The starting design is a 63-residue minibinder modelled against TsaE, a tRNA threonylcarbamoyladenosine biosynthesis protein from a Bacillota bacterium. Its third and fourth helices lie against the target. All structures and binding effects here are evaluated by computer, with none measured.

Target sequence: MEAQRMKALIVSTSSPEETMDLGRRLARWLSPGDTVNLVGDLGAGKTVFVKGMAAGLGIDPARVTSPTFALIHEYTGDVPLFHFDTYRLKHPEEWENLGYEEYLRGSGISVVEWGDLVEPYLPSEYLQVKIERDGTQENKRTVEFRPIGRRFQDVIQELGKELQHADTGYRYRYDDR

Starting design: MSKIEILKKIFEKYKDKDAEEYYKALKENGLNVSERFVRSMWEDYKETGKLEIYFSMFEEFLQ

Predicted structure:
Amino acid sequence: MEAQRMKALIVSTSSPEETMDLGRRLARWLSPGDTVNLVGDLGAGKTVFVKGMAAGLGIDPARVTSPTFALIHEYTGDVPLFHFDTYRLKHPEEWENLGYEEYLRGSGISVVEWGDLVEPYLPSEYLQVKIERDGTQENKRTVEFRPIGRRFQDVIQELGKELQHADTGYRYRYDDR
Amino acid sequence: MSKIEILKKIFEKYKDKDAEEYYKALKENGLNVSERFVRSMWEDYKETGKLEIYFSMFEEFLQ
Repeated sequence: MEAQRMKALIVSTSSPEETMDLGRRLARWLSPGDTVNLVGDLGAGKTVFVKGMAAGLGIDPARVTSPTFALIHEYTGDVPLFHFDTYRLKHPEEWENLGYEEYLRGSGISVVEWGDLVEPYLPSEYLQVKIERDGTQENKRTVEFRPIGRRFQDVIQELGKELQHADTGYRYRYDDR
Repeated sequence: MSKIEILKKIFEKYKDKDAEEYYKALKENGLNVSERFVRSMWEDYKETGKLEIYFSMFEEFLQ
């Protein structure tokens, strides 16, 4: 039963507000100690997605800004949100000196923009969220939710059921292949 | 009147209607947001009752 391949959930969005809404919906299914690795090119919608996550946690999305210079911003809602941006990271020592372990798997939810740059330091289980531009449509994105580990398989299953039930019209599919 | 103030007034007029009527009213008043987003936020409001977050999410895109 456990040997079956984990499926990614892939959702299409046609506007920034739809991408933000997916972040809000995802946050509903996360718990303290969960880590999200958020990847995508500059301008793909990563910070908009984090604003959505913040709103889902009761944090005013207007307060959310990229922590490009600080490496981390912390927000307090019903559950703490630890927002990292590793884009400027030049050496692993900067990440280690931040004391990242205190945050990851700690008392809040962590979202790491560009987290592939610190992949060896991510927990054994995390959710990868990849936001890509549709090359032919300027406002269109694909948002891929790829679970790493069994915990996040459950999260993605619940998110998929929510999208199906909500009848909002989001187009989604699972990566069976 | 700002776009968020217009949105709030339309919300008060339509809060006992359905999401489709609300979306049409927003569109008729030049508030160009995704219908999927409007329906999703309507669902969220009906579930939680939290107006501050509801309006803050719209405000991110009403410029």

The binder's Ser34 and Arg36 meet the target's Glu17 and Glu18. Further along helix 3, Ser40, Glu43 and Asp44 face a charged patch formed by the target's Asp21, Arg24 and Arg25. On helix 4, Met57, Glu60 and Phe61 gather around the target's Met20. Each trial mutates the parent sequence, meaning the best design so far, and is compared with it.

Trial 1 introduces V33M, S34A and D44N, and with them the binder appears in the model to bind much less tightly. No reliable pose emerges. Alanine lacks the hydroxyl that Ser34 offers the target's Glu18, and asparagine lacks the charge that pairs Asp44 with the target's Arg24. Either loss could matter, while Val33 only grazes the target.

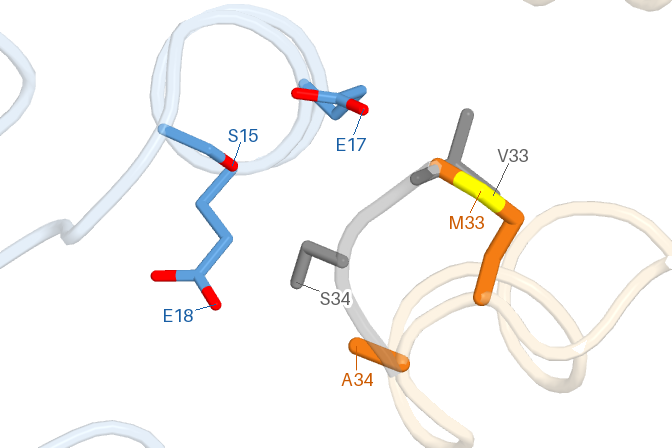
S34A and V33M near the target's Ser15, Glu17 and Glu18, with old side chains in gray, new ones in orange and target residues in blue. Here and below, any dashes link polar atoms that lie close in one sampled model; a bond that most other predictions lack is treated as absent in the text.

In trial 2, L7M, E20D and D44F are predicted to weaken binding sharply, again without a dependable pose. The binder's Leu7 and Glu20 make no lasting contact with the target, so suspicion falls on Asp44, whose salt bridge to the target's Arg24 is beyond a phenylalanine.

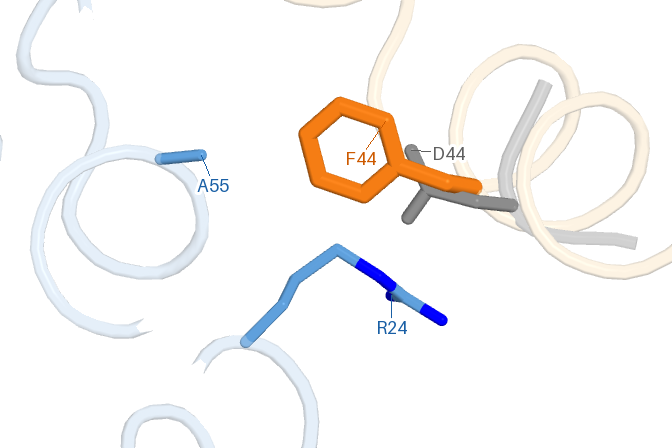
D44F beside the target's Arg24 and Ala55.

Due to E43D, E60K and F61I in trial 3, the predicted interaction is badly undermined, and the model cannot place the binder with confidence. Lysine puts a positive charge where Glu60 pairs with the target's Lys51. Aspartate shortens the reach toward the target's Arg25, and isoleucine removes a ring resting on its Pro16, Glu17 and Met20.

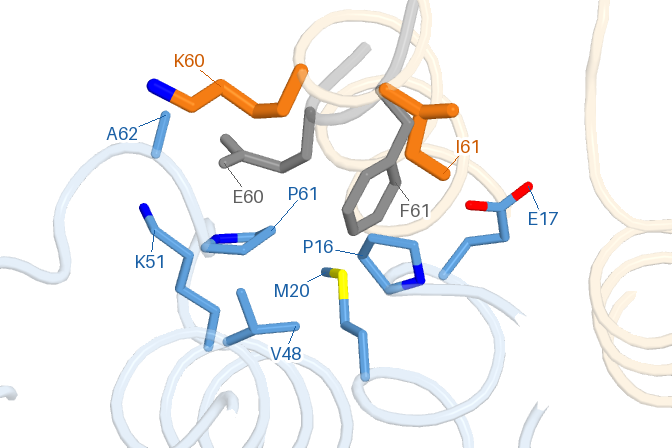
E60K and F61I laid onto the parent's pose, near the target's Pro16, Met20 and Lys51.

With L7M, E43D and D44F in trial 4, modelled binding is far weaker. This time there is a pose to inspect. Phe44 still lies against the target's Arg24 but forms no salt bridge, and Asp43 loses hold of the target's Arg25. Met7 stays off the interface. Giving up both charge pairs is a plausible cause.

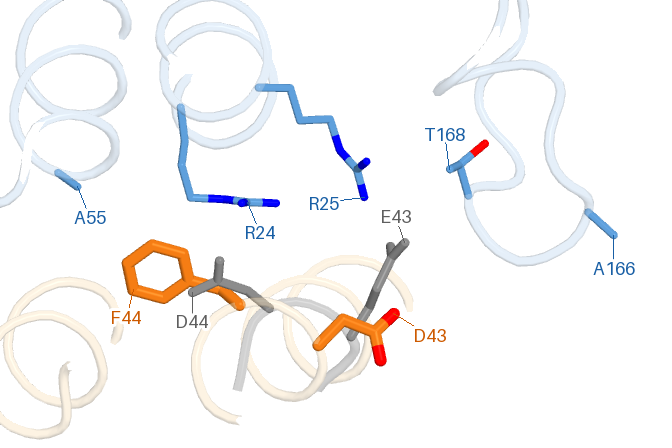
D44F and E43D near the target's Arg24 and Arg25.

In trial 5, our computational screen predicts that D44E, I53M and E60K weaken binding. Glu44 keeps the salt bridge to the target's Arg24 and also reaches Arg28, while Met53 extends its packing to the target's Pro61. Lys60, however, now sits near a like charge, the target's Lys51, and loses the hydrogen bond to the Ala62 backbone. That may outweigh the gains.

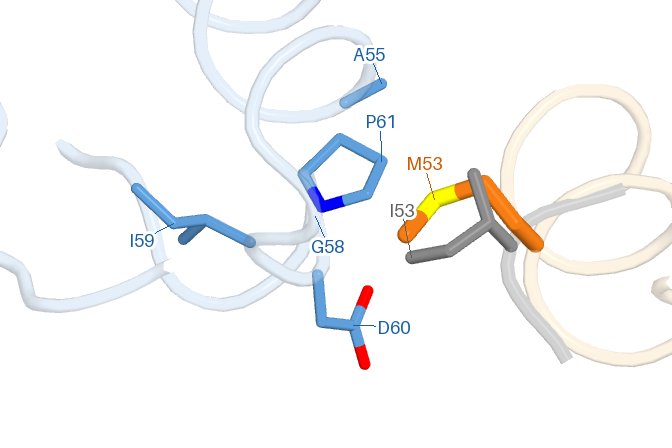
I53M beside the target's Ala55, Gly58 and Pro61.

Trial 6 brings E43D, E47L and F61K, which severely undermine the computed interaction and leave no trustworthy pose. The binder's Glu47 only brushes the target's Arg28. Likelier culprits are the shortened acid at position 43 and the charged lysine placed where Phe61 covers the target's nonpolar Pro16 and Met20.

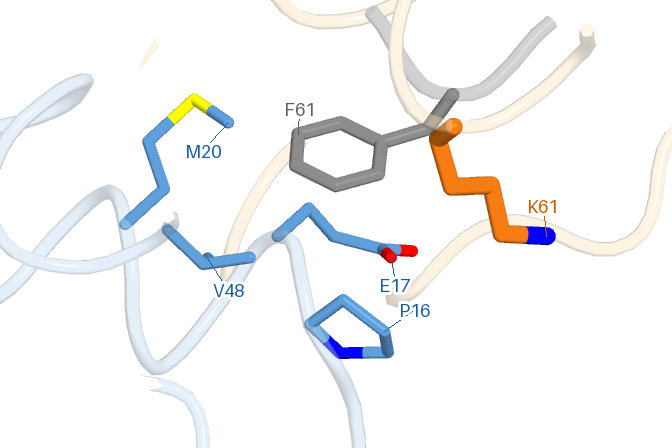
F61K near the target's Pro16, Glu17, Met20 and Val48.

With R36L, S40T and E47D in trial 7, the binder is expected to bind much less tightly. Leu36 still packs against the target but gives up the salt bridge to Glu18 and the hydrogen bond to the Gly169 backbone. Thr40 bonds to the target's Arg25, losing the links serine had to Asp21 and Arg24, and Asp47 makes no lasting contact. Packing alone seems a poor substitute for these polar contacts.

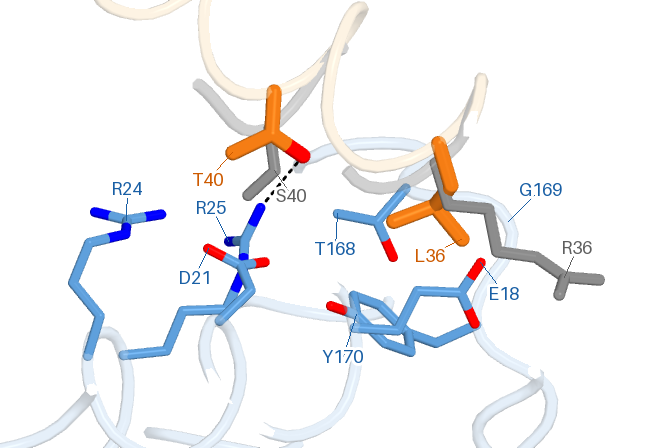
R36L and S40T among the target's Glu18, Asp21, Arg25 and Gly169.

In trial 8, F37M, E60D and F61L are predicted to weaken binding greatly, with no convincing pose. The binder loses the Phe37 ring from the target's Glu17 and Asp21 and the Phe61 ring from beside its Met20, while the acid facing its Lys51 gets shorter. Their effects cannot be separated.

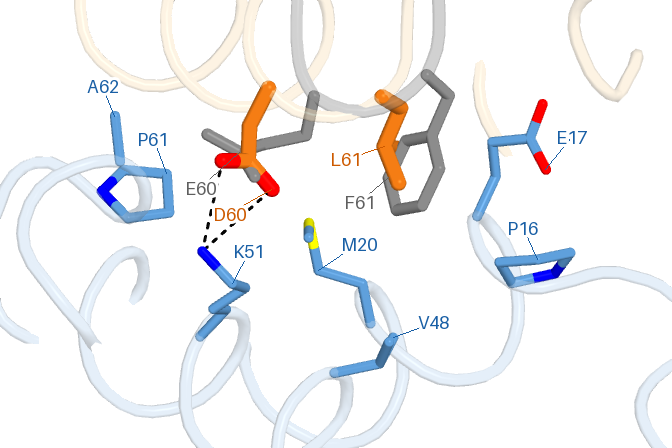
E60D and F61L near the target's Pro16, Met20 and Lys51.

Due to E43R, D44A and F61Y in trial 9, the modelled interaction suffers heavily, and the binder finds no settled position. Arginine faces the target's Arg25 with a like charge, and alanine cannot pair with its Arg24. Tyrosine also adds a hydroxyl near a largely nonpolar patch.

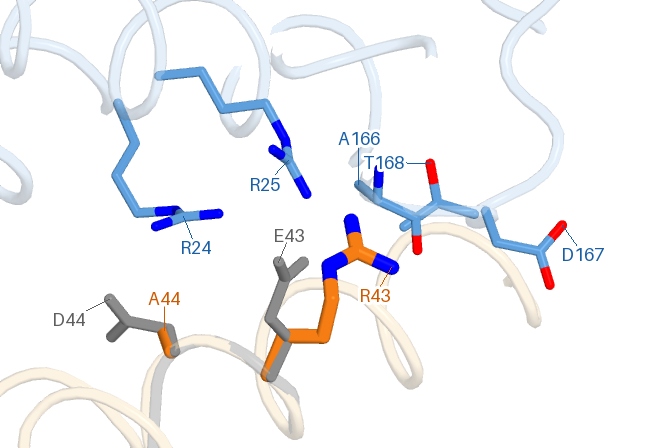
E43R and D44A laid onto the parent's pose, near the target's Arg24 and Arg25.

With K9A, N32E and V38I in trial 10, the binder appears in the model to bind more tightly. Direct contacts do not explain why: positions 9 and 38 stay off the interface, and position 32 skims the target's Glu17 before and after. Elsewhere, the binder's Tyr54 gains a hydrogen bond and packing with the target's Arg24, as Met41 and Asp44 stop packing there, but trial 7 shows that shift too. All three mutations enter the parent sequence.

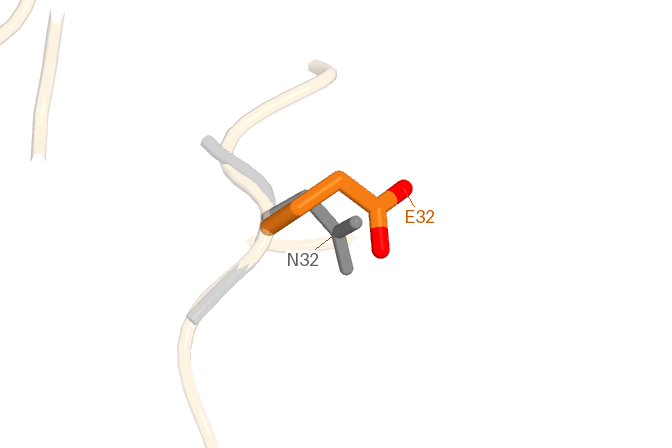
N32E, with no target residue close enough to be drawn.

In trial 11, the screen predicts much weaker binding for F37M, R39S and S40N, and gives no reliable pose. The binder's Phe37 ring is gone, and serine is probably too short to rest on the target's Thr168 as Arg39 does. Asparagine may be too bulky to reproduce Ser40's hydrogen bonds to the target's Asp21 and Arg25.

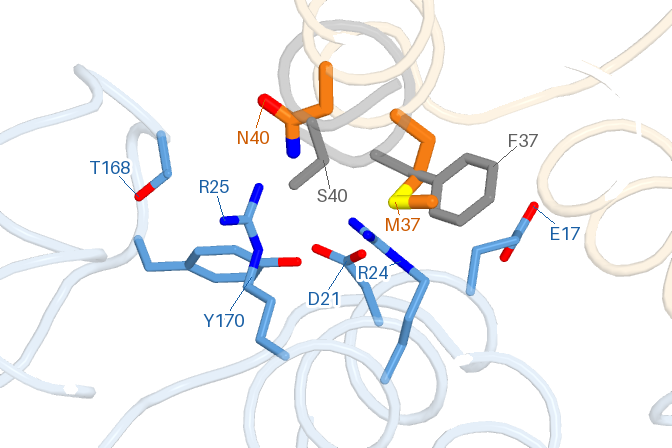
S40N and F37M near the target's Glu17, Asp21 and Arg25.

Due to R39I, I53L and E60Q in trial 12, the predicted interaction is undermined. Ile39 adds packing on the target's Asp167, and Leu53 on its Gly58 and Asp60. Gln60 trades the salt bridge with the target's Lys51 for a hydrogen bond and loses the bond to the Ala62 backbone. The extra packing brings no net gain, though the cause of the decline is uncertain.

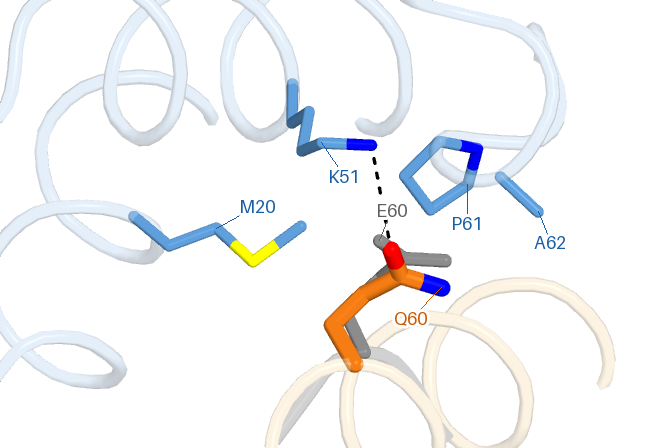
E60Q among the target's Met20, Lys51, Pro61 and Ala62.

With I53Q, E60L and F61W in trial 13, computed binding is far weaker. Gln53 bonds to the backbone of the target's Ala55, and Trp61 covers its Pro16, Glu17 and Met20, more than phenylalanine does in the current parent. Leu60 keeps its packing but has no polar link to the target's Lys51 or Ala62. Large nonpolar side chains may fit this end of helix 4 poorly.

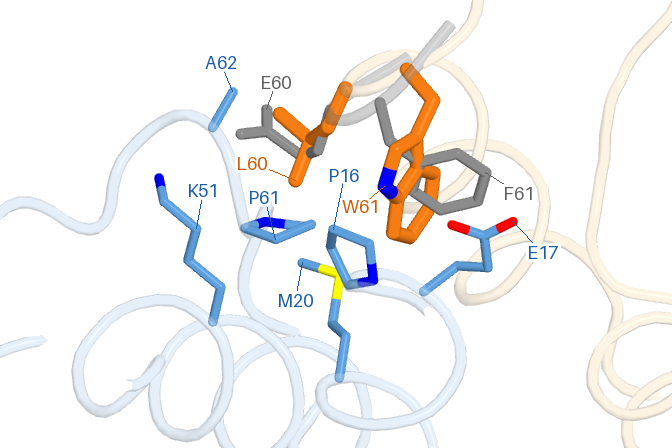
E60L and F61W near the target's Pro16, Met20, Lys51 and Ala62.

In trial 14, E32K, R36L and R39W are predicted to weaken binding drastically, leaving the pose unresolved. Leucine again removes Arg36's polar links to the target's Glu18 and Gly169, and tryptophan may crowd its Thr168. The charge reversal falls at a binder position that hardly meets the target.

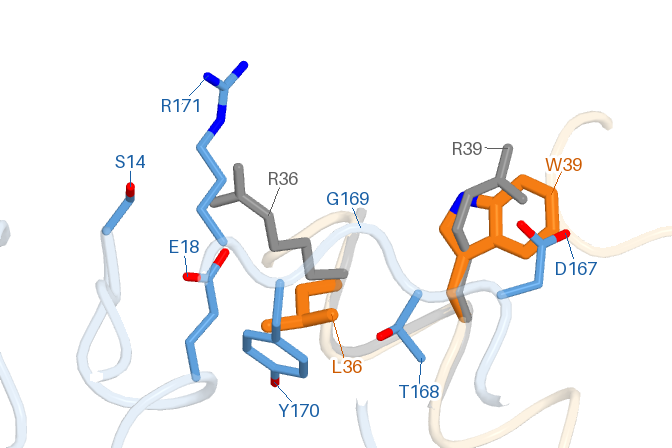
R36L and R39W laid onto the parent's pose, near the target's Glu18, Thr168 and Gly169.

Due to R36N, W42M and L51A in trial 15, the modelled interaction is reinforced. Asn36 replaces the salt bridge to the target's Glu18 with a hydrogen bond, while keeping the bond to the Gly169 backbone and the packing on Tyr170. It also removes a positive charge from beside the target's Arg171. That looks favorable, though Met42 and Ala51, both off the interface, could contribute indirectly. All three are carried forward.

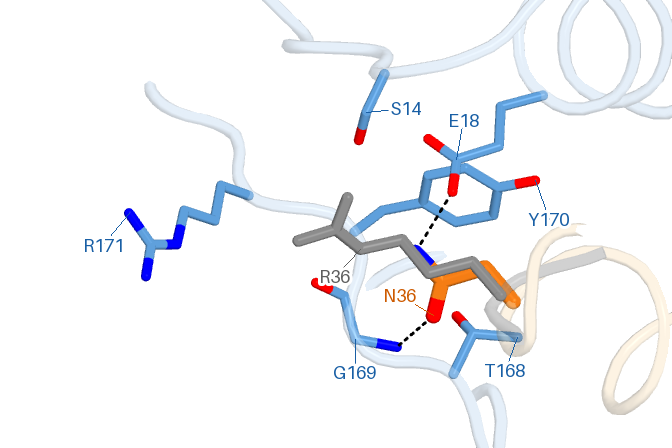
R36N among the target's Glu18, Gly169, Tyr170 and Arg171.

With N36H, M57R and E60L in trial 16, the binder is expected to bind far less tightly, and no firm pose appears. Arginine puts a positive charge where Met57 nestles against the target's Met20, Ala55 and already positive Arg24. Histidine may not match Asn36's hydrogen bonds, and leucine again strips the polar group from position 60.

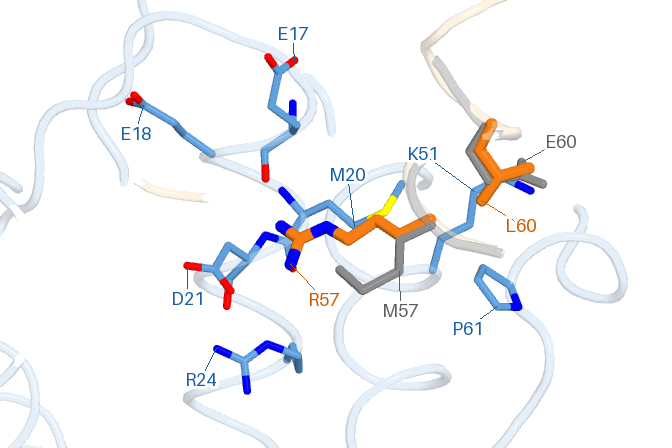
M57R and E60L laid onto the parent's pose, near the target's Met20, Arg24 and Lys51.

In trial 17, S34H, S40N and E60L are predicted to weaken binding steeply, also without a dependable pose. Both binder serines make close hydrogen bonds, Ser34 with the target's Glu17 and Glu18, and Ser40 with its Asp21 and Arg25. Larger residues may not fit, although Leu60 could share the blame.

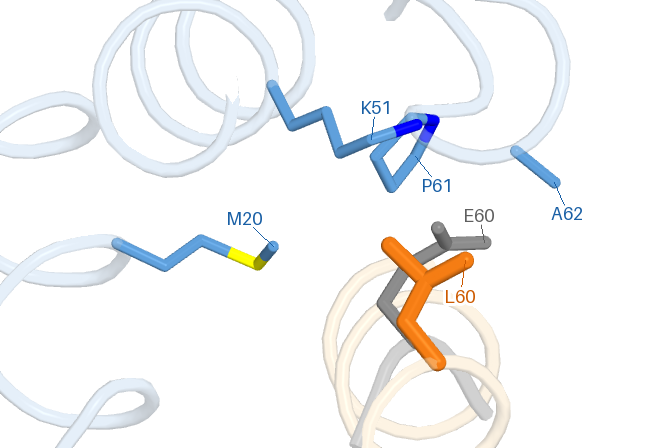
E60L beside the target's Met20, Lys51, Pro61 and Ala62.

Due to R39M, S40D and E43Q in trial 18, the computed interaction is strongly undermined, and the binder's placement is uncertain. Methionine cannot keep the salt bridge that Arg39 now forms with the target's Asp167, and Asp40 would bring a negative charge up to its Asp21. The binder's Glu43 makes only glancing contacts in this parent.

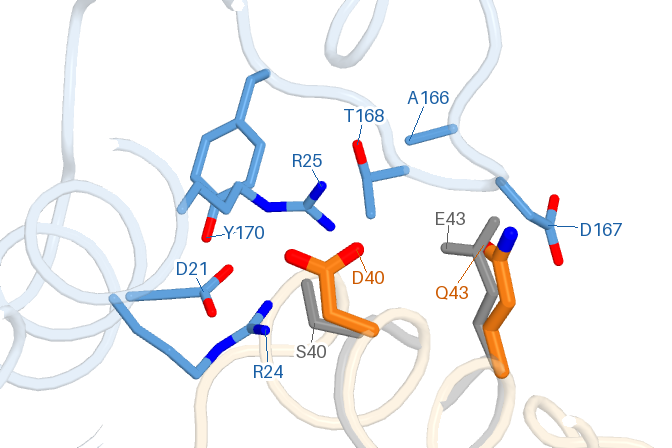
S40D and E43Q laid onto the parent's pose, near the target's Asp21, Arg25 and Asp167.

With I53V, E60S and F61L in trial 19, the binder appears in the model to bind more tightly. Val53 keeps the contact with the target's Ala55. Ser60 rests on the target's Pro61 and Ala62, giving up the Lys51 salt bridge and the backbone hydrogen bond, so neither is essential. Leu61 adds the target's Pro16 and Val48 to its contacts with Glu17 and Met20. Smaller side chains may let helix 4 settle better, but F61L also appears in trial 8, so its context seems to matter. All three mutations are kept.

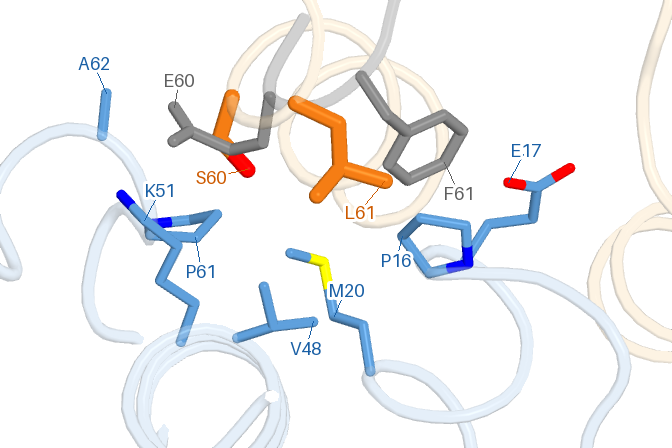
I53V's companion mutations E60S and F61L, near the target's Pro16, Met20, Val48, Pro61 and Ala62.

This is the best design overall, combining the mutations of trials 10, 15 and 19. It is predicted to bind far better than the starting design, with a confidently modelled interface.

Final design: MSKIEILKAIFEKYKDKDAEEYYKALKENGLEVSENFIRSMMEDYKETGKAEVYFSMFESLLQ

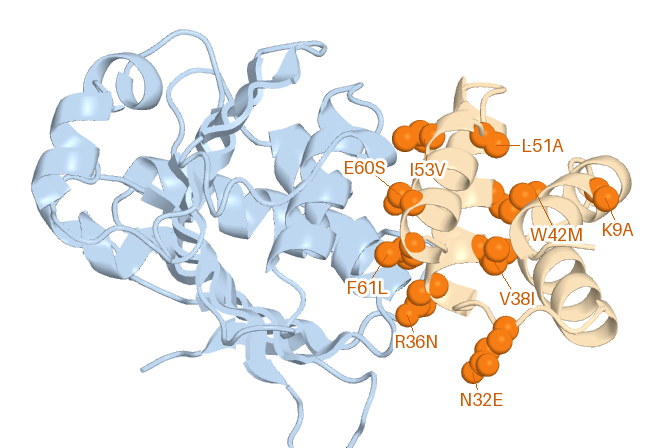
The final complex, with the target in pale blue, the binder in pale orange and side chains that differ from the start as orange spheres.

For this target, the predictions favor compact hydrogen-bonding residues at the start of helix 3: the binder's Ser34 and Asn36 against the target's Glu17, Glu18 and Gly169, then Ser40 between its Asp21 and Arg25. They favor complementary charges nearby, with the binder's Arg39, Glu43 and Asp44 meeting the target's Asp167, Arg25 and Arg24, respectively. The binder's Phe37 rests on the target's Glu17, and Tyr54 on its Arg24.

On helix 4, the favored side chains are modest in size and uncharged. Val53, Met57 and Leu61 cover the target's Ala55, Met20, Pro16 and Val48, with a small Ser60 beside its Pro61 and Ala62. The predictions argue against enlarging Ser34 or Ser40, losing the acid at position 44, putting leucine at 36 or 60, and placing positive charges at 43, 57, 60 or 61. Because every trial changes several residues together, these preferences are inferences from combinations, and no single mutation is shown to be responsible.